# A nanobody against a Listeria Spo0E-like protein

A helical surface that mixes aliphatic side chains with charged ones poses an awkward chemical problem. A binder has to cover the greasy parts while leaving each nearby charge either a partner or access to water. The surface here belongs to a Spo0E-like sporulation regulatory protein from Listeria, and the binder is a 121-residue nanobody.

Target sequence, possibly one domain of the protein: MISERQKLLNSIYQQLATVRTHSERYAENVSEKMLNASNKELELILGDVISYQLDYERKMENHPPRRRGDYDYR

Starting nanobody: QVQLQESGGGLVQAGGSLRLSCAASGRISDFFQLGWYRQAPGKERELVATIKRNGNTDYADSVRGRFTIARDNAKNTVYLQMNSLNPEDTAVYYCNAKRFLLSVLQLRDYWGQGTQVTVSS

Predicted starting complex, target first:
């Protein structure tokens, strides 16, 4: 049986695998915040990562960057 | 279950201003993203503005510089200030709230019923 905490961690890491392809610095910063996060904090972090990826996808749809890393400094 | 109710729509002349409000029945601080969308007759619903939990905002190119999204967590309300309106802004405006719901491990979208904005030339 996978604990509720492990389900949260797995979900965040799955999202970060996608985010890391275009935003390595952001993904690293999220990984650091997860180290001592409570379950409630992990839930909020998951939402933040989902929002970050949605924002990236919208920007790519409207204003694609010349190279992948341009978004990571936000 | 969270319910969203828009208000503040109406008829306004081109160049005018309106402020839309979206009252939530729950805590808006639980949502990772809040936003406004609009749908004109015969067109697909389009994003207008978003505000994230950290306060970052984003806008559609067509409204940048004219519209401002804001939230008041204490009042559980999201606002859209619309200035310099033109007839192309005519649409039904919808409030949106996004959260992750841990109990079912799913992203949840909540939508209001919409408020009509009509900009006359």
């Amino acid at each position: 049986m996978i604990s509720e905490r492990q389900k949260l961690l797995n979900s965040i890491y799955q999202q970060l695998a996608t985010v890391r392809t275009h935003s390595e610095r952001y993904a690293e910063n999220v990984s650091e915040k997860m180290l001592n996060a409570s379950n409630k904090e992990l839930e909020l972090i998951l939402g933040d990562v989902i929002s970050y990826q949605l924002d990236y996808e919208r920007k790519m749809e409207n204003h694609p960057p010349r190279r992948r890393g341009d978004y990571d400094y936000r | 279950q969270v319910q969203l109710q828009e208000s503040g729509g109406g008829l306004v002349q081109a160049g005018g201003s309106l402020r839309l409000s979206c009252a939530a029945s729950g805590r808006i601080s639980d949502f990772f993203q809040l936003g406004w969308y609009r749908q004109a007759p015969g067109k697909e619903r389009e994003l207008v503005a978003t505000i994230k939990r950290n306060g970052n905002t984003d806008y559609a190119d067509s409204v940048r510089g004219r519209f401002t999204i804001a939230r008041d967590n204490a009042k559980n309300t999201v606002y859209l200030q619309m200035n310099s309106l033109n007839p192309e802004d005519t649409a039904v405006y919808y409030c949106n709230a996004k959260r992750f719901l841990l109990s079912v491990l799913q992203l949840r979208d909540y939508w209001g019923q919409g408020t009509q904005v009509t900009v006359s030339s």

Residues are numbered sequentially along each chain, with no antibody scheme applied. All structures and outcomes come from computational prediction, and none has been confirmed by experiment. Each mutant is built on, and compared with, the best design so far, which I call the reference.

## CDR1 and the charged patch

Once Q33E is made in CDR1, the binder is predicted to grip the target more tightly than the starting design does. The start has no reliable pose, so there are no old contacts to compare. In the mutant, E33 forms a salt bridge with target R58, though it also lies near the like charge of target D55. The ion pair probably helps fix an orientation, and E33 is carried forward.

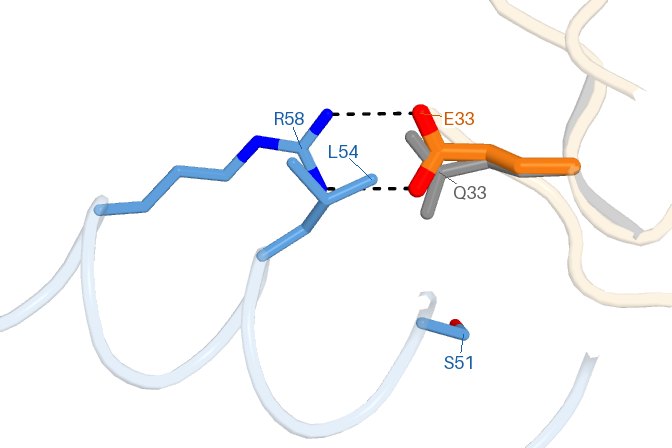
Q33E near target S51, L54 and R58, with the old binder laid onto the new pose, the old side chain gray, the new one orange and target residues blue. Here and below, any dashes link polar atoms that lie close in one sampled model; the text follows the consensus of the predictions, so the two can differ.

## CDR3 against the helices

Against the target, L105T makes for an essentially unchanged binder in the prediction. The CDR3 leucine only grazes target S11, and the smaller, polar threonine makes no lasting contact, so there seems little to lose. Binder framework residue Y37 gains a hydrogen bond to target R58, but the reference stays.

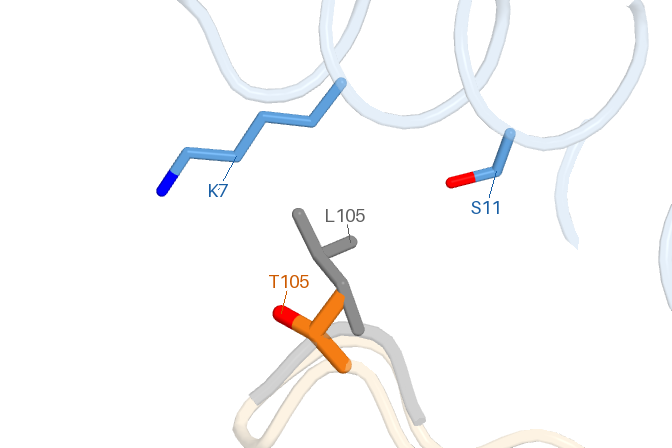
L105T with target K7 and S11.

For predicted binding, R108Q is inconsequential. Neither arginine nor glutamine holds a steady contact with the target, which suggests that this charge lies outside the working interface. The bond from binder Y37 to target R58 appears again without a net benefit, and R108 is retained.

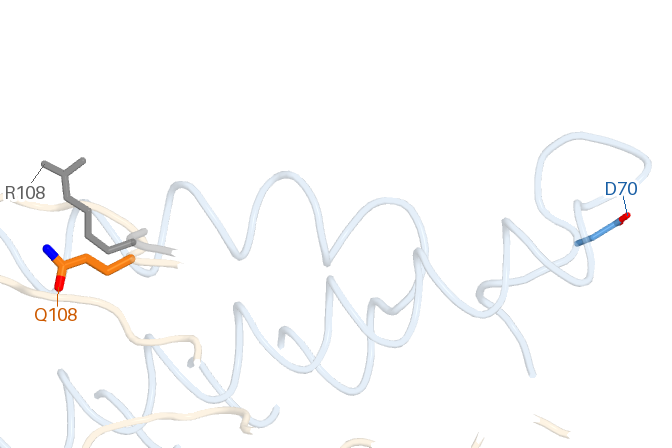
R108Q with target D70.

The F100Q mutant is modelled to engage the target less strongly than the reference does. The phenylalanine rests against target L46 and I50, whereas with glutamine the binder no longer settles into a dependable pose. A polar amide is presumably a poor cover for these aliphatic side chains, and we keep F100.

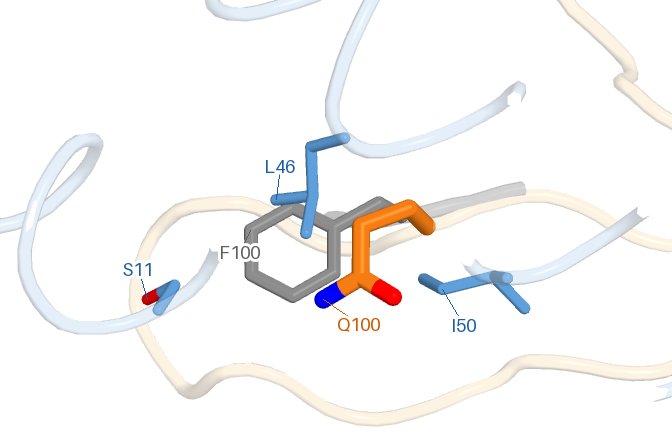
F100Q with target S11, L46 and I50.

With L105Y, computed affinity shows no real departure from the reference. Tyrosine reaches target K7, where leucine just brushed S11, while binder L102 trades target E4 for E43. This looks like a rearrangement of contacts with no net gain, and it is not adopted.

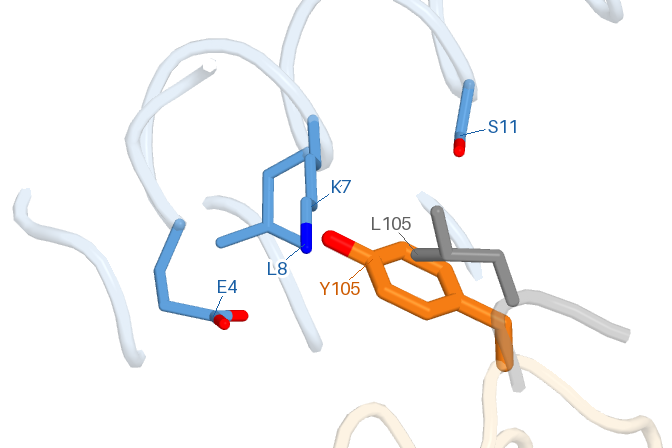
L105Y with target E4, K7, L8 and S11.

The K98N change seems to hurt predicted binding badly. Lysine lies against target L54, despite the nearby positive charge of target R58, and the asparagine mutant has no trustworthy pose. Removing a like charge might sound attractive, but lysine also supplies a long run of methylenes. I infer that this packing, which a short amide cannot reproduce, outweighs the repulsion. K98 stays.

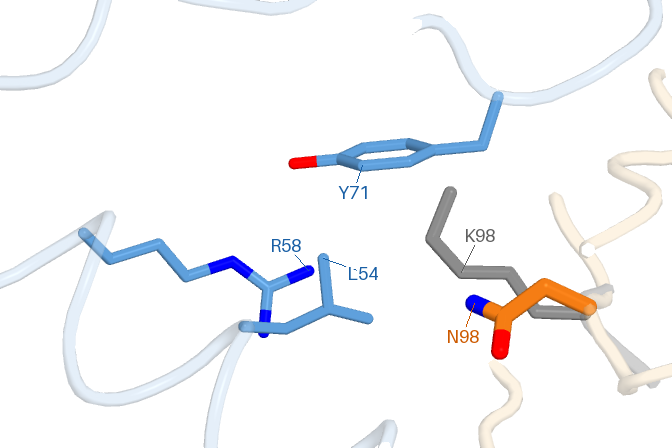
K98N with target L54, R58 and Y71, the mutant laid onto the earlier design's pose.

With F100L in place, the binder is expected to hold the target about as tightly as the reference does. Leucine keeps target L46 but lets go of I50. Elsewhere, binder Y37 bonds to target R58, and binder L102 leaves target E4 and L8 for E43. A smaller hydrophobe can evidently serve, perhaps helped by these adjustments, but the reference keeps its phenylalanine.

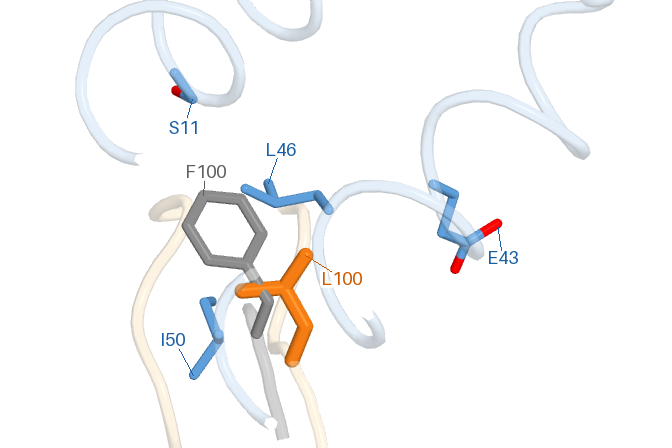
F100L with target S11, E43, L46 and I50.

L107I makes for a better binder in the model. Leucine scarcely reaches target I50, while isoleucine packs properly against it. The two are isomers, so the likely explanation is shape: branching at the beta carbon puts nonpolar surface where I50 can meet it. I107 joins E33 in the reference.

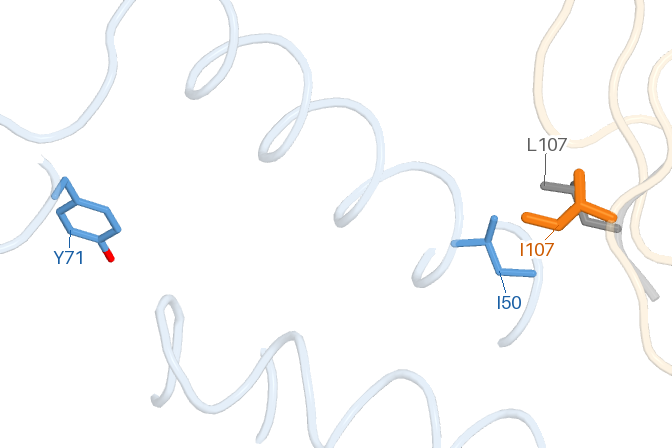
L107I with target I50 and Y71.

F100I is predicted to be harmful to binding. Isoleucine retains the phenylalanine's partners, target L46 and I50, and adds G47, but the pose shifts and binder L102 moves from target E4 to E43. Since leucine was tolerated here, the beta branch may be what seats the loop awkwardly. The mutation is dropped.

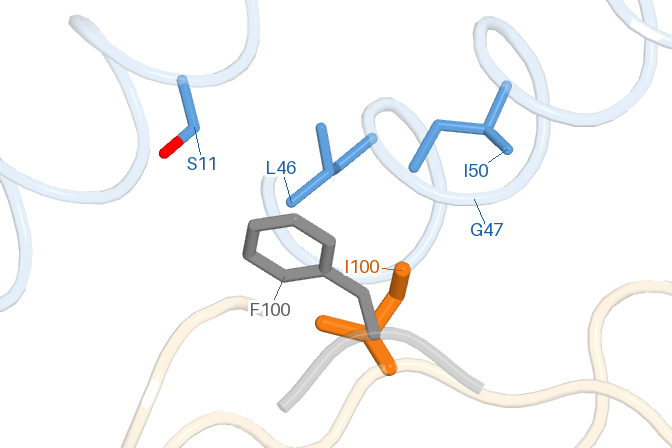
F100I with target S11, L46, G47 and I50.

The L102W mutant engages the target less strongly than the reference in the calculation. Leucine packs against target E4 and L8; tryptophan hydrogen-bonds to E4 and packs against K7 and L8. Those contacts look respectable and do not explain the loss, though the rigid indole may fit less comfortably. L102 remains.

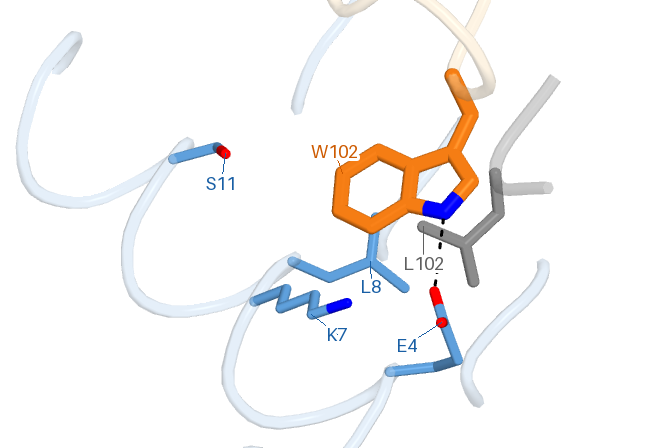
L102W with target E4, K7, L8 and S11.

For L105W, predicted affinity is about level with the reference. Leucine lightly touches target K7 and S11, whereas tryptophan lies against K7 and L8, and binder L102 picks up target E43. However, binder F32 loses target L54, binder F100 loses I50, and binder R53 loses its hydrogen bond to the target's L44 backbone. Gains and losses apparently cancel, so the reference stands.

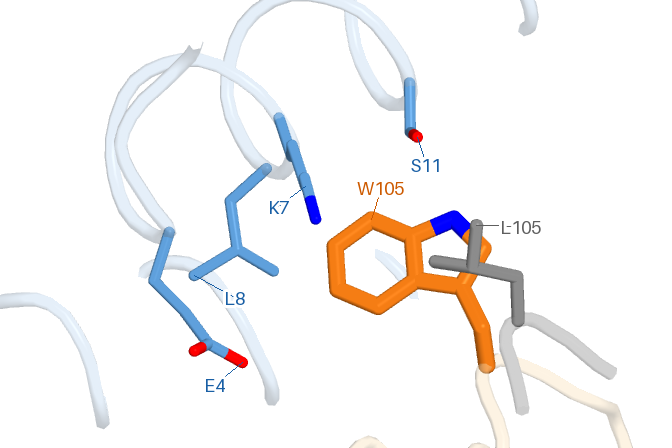
L105W with target E4, K7, L8 and S11, the old binder laid onto the new pose.

## CDR2 beside target S51 and D55

The K52V change appears to help predicted binding a great deal. Lysine packs against target S51 and forms a salt bridge with D55; valine keeps only the packing. Around it, the backbone of binder F32 gains a hydrogen bond to S51, and binder D58 pairs with target K59 while coming near D55. Binder E33 is no longer close to D55, and binder R53 loses its bond to the target's L44 backbone.

My reading is that a compact, nonpolar side chain lets CDR1 and CDR2 seat better around S51, which is worth more than the old salt bridge. V52 is carried forward with E33 and I107.

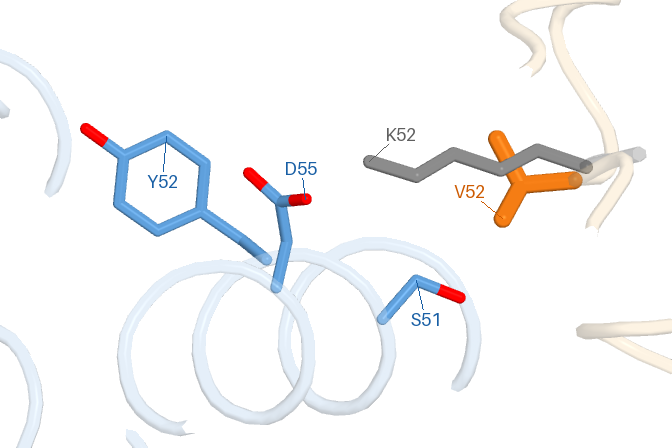
K52V with target S51, Y52 and D55.

After D58N, the binder is predicted to grip about as tightly as the new reference. The aspartate is attracted to target K59 but sits near target D55, and asparagine merely skims target D55 and R58. Neutralizing it removes an attraction and a repulsion together, plausibly an even trade. Binder D58 is kept.

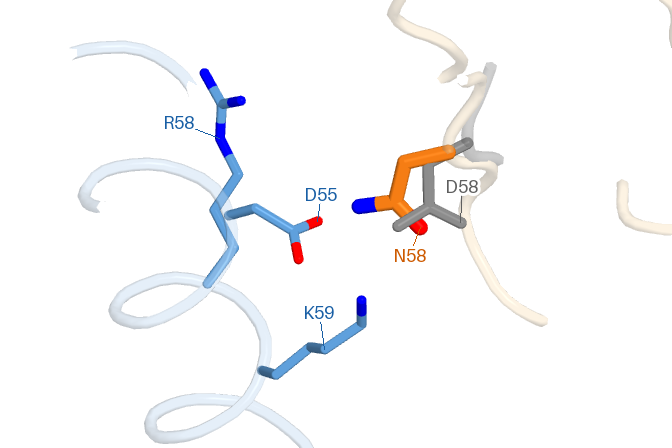
D58N in the binder, with target D55, R58 and K59.

V52Q makes for a far worse binder by prediction. Glutamine still packs against target S51 and even hydrogen-bonds to it, but the bonds from the binder's F32 backbone to S51 and from binder Y37 to target R58 disappear. Like lysine, glutamine is longer and more polar than valine, and it may obstruct the close approach of CDR1. V52 stays.

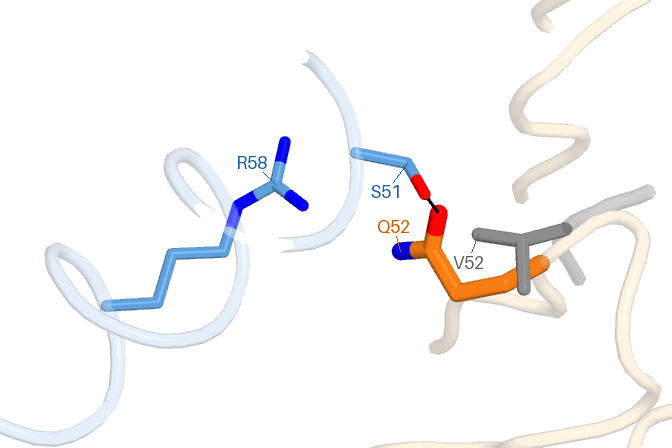
V52Q with target S51 and R58.

## The nonpolar contacts of CDR1 and CDR3

F100W is detrimental to computed binding. Both rings contact target S11, L46 and I50, but with tryptophan, binder L102 loses target E4. The larger ring may displace the neighbouring part of the loop. Taken with the other substitutions here, this suggests that both nonpolar character and shape matter, and F100 is retained.

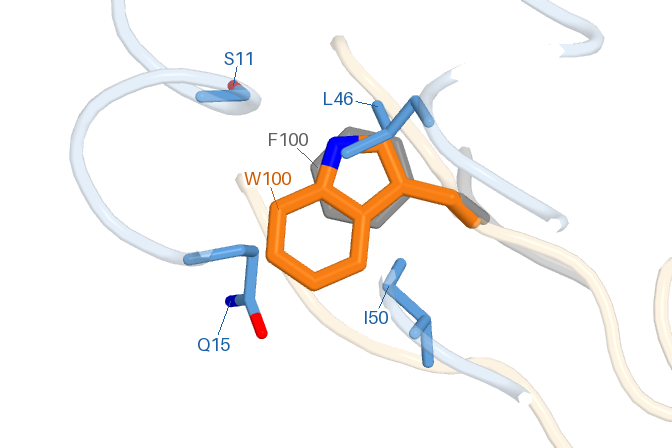
F100W with target S11, Q15, L46 and I50.

The F32Y mutant is predicted to engage the target far less strongly than the reference. Tyrosine covers target G47, I50 and S51 as phenylalanine does, but the backbone hydrogen bond to S51 is gone. Binder Y37 also loses target R58, V52 loses S51, and F100 loses I50; a new salt bridge from binder D30 to target K40 does not compensate. There is probably no room for the hydroxyl where the ring lies against a glycine in the helix. We keep F32.

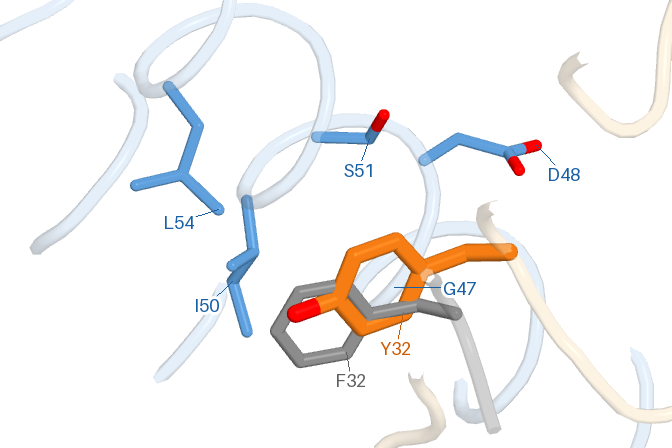
F32Y with target G47, D48, I50, S51 and L54.

With L105F, expected affinity declines from the reference. Phenylalanine turns leucine's glancing contact with target S11 into packing against K7 and S11, and binder L102 gains target E43. Meanwhile, binder V52 and the F32 backbone both lose target S51, and binder F100 loses I50. Tyrosine and tryptophan were neutral on earlier references, so a ring is not always costly here; in this setting it may draw the binder away from more valuable contacts. L105 stays.

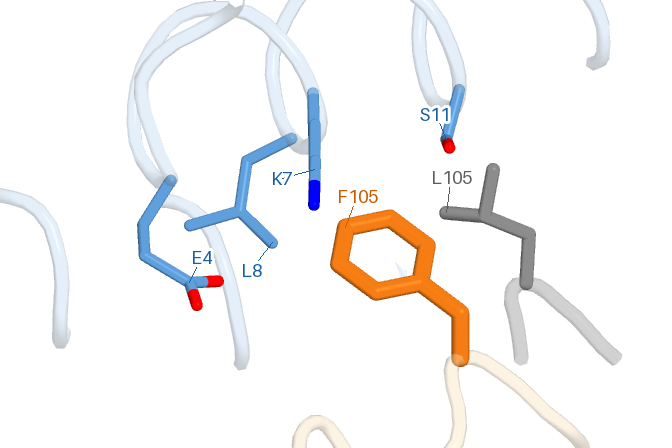
L105F with target E4, K7, L8 and S11.

The L102Y change looks very damaging to predicted binding. Leucine contacts target E4, K7 and L8, while tyrosine keeps E4 and L8 without K7. Farther off, binder V52 and the F32 backbone again lose their hold on target S51. Together with the tryptophan result, this suggests that a large aromatic suits the position poorly, and the mutation is not kept.

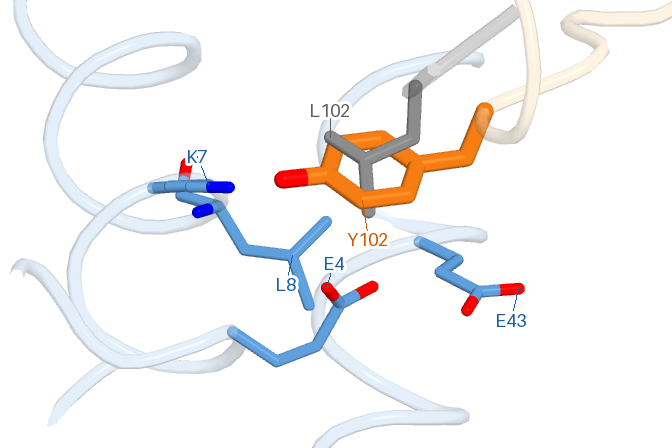
L102Y with target E4, K7, L8 and E43.

## The assembled interface

The best design overall carries Q33E, K52V and L107I. It is predicted to bind far better than the start, with a confidently modelled interface.

Final nanobody: QVQLQESGGGLVQAGGSLRLSCAASGRISDFFELGWYRQAPGKERELVATIVRNGNTDYADSVRGRFTIARDNAKNTVYLQMNSLNPEDTAVYYCNAKRFLLSVLQIRDYWGQGTQVTVSS

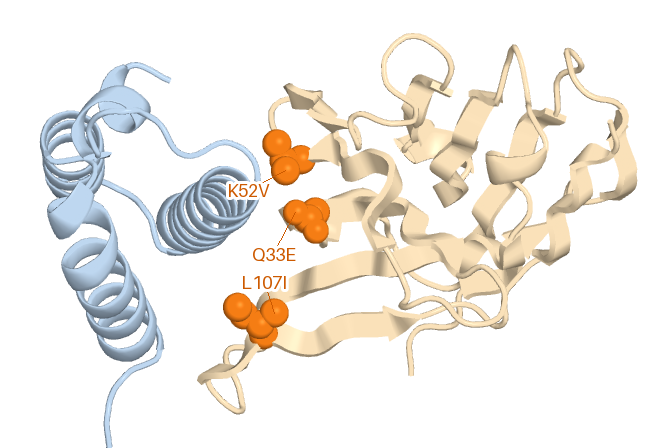
The final complex, with the target pale blue, the binder pale orange and the side chains that differ from the start as orange spheres.

## What this target wants

The predictions favor closely fitted nonpolar side chains over the target's helices. On the binder, that means phenylalanine at 32 against target G47, I50 and S51, compact valine at 52 beside S51, and isoleucine at 107 against I50. Position 100 prefers phenylalanine over target S11, L46 and I50, with leucine tolerated on an earlier reference. Position 102 prefers leucine against target E4, K7 and L8, and 98 favors the long lysine against target L54.

Around this packing, the models favor glutamate at binder 33 to pair with target R58, which binder Y37 and L47 also contact. Binder R53 meets target L44 and D48, and binder D61 hydrogen-bonds to target H63, though these framework and CDR2 residues were never varied. Binder positions 58 and 108 tolerate the neutral amides tried, and no replacement at 105 brings a predicted gain.

The predictions argue against long polar side chains at 52, a hydroxyl on the ring at 32, asparagine at 98, large aromatics at 102, and glutamine, isoleucine or tryptophan at 100. They also favor protecting the hydrogen bond from the binder's F32 backbone to target S51, whose loss accompanies several of the setbacks, over adding contacts at the edge of the site.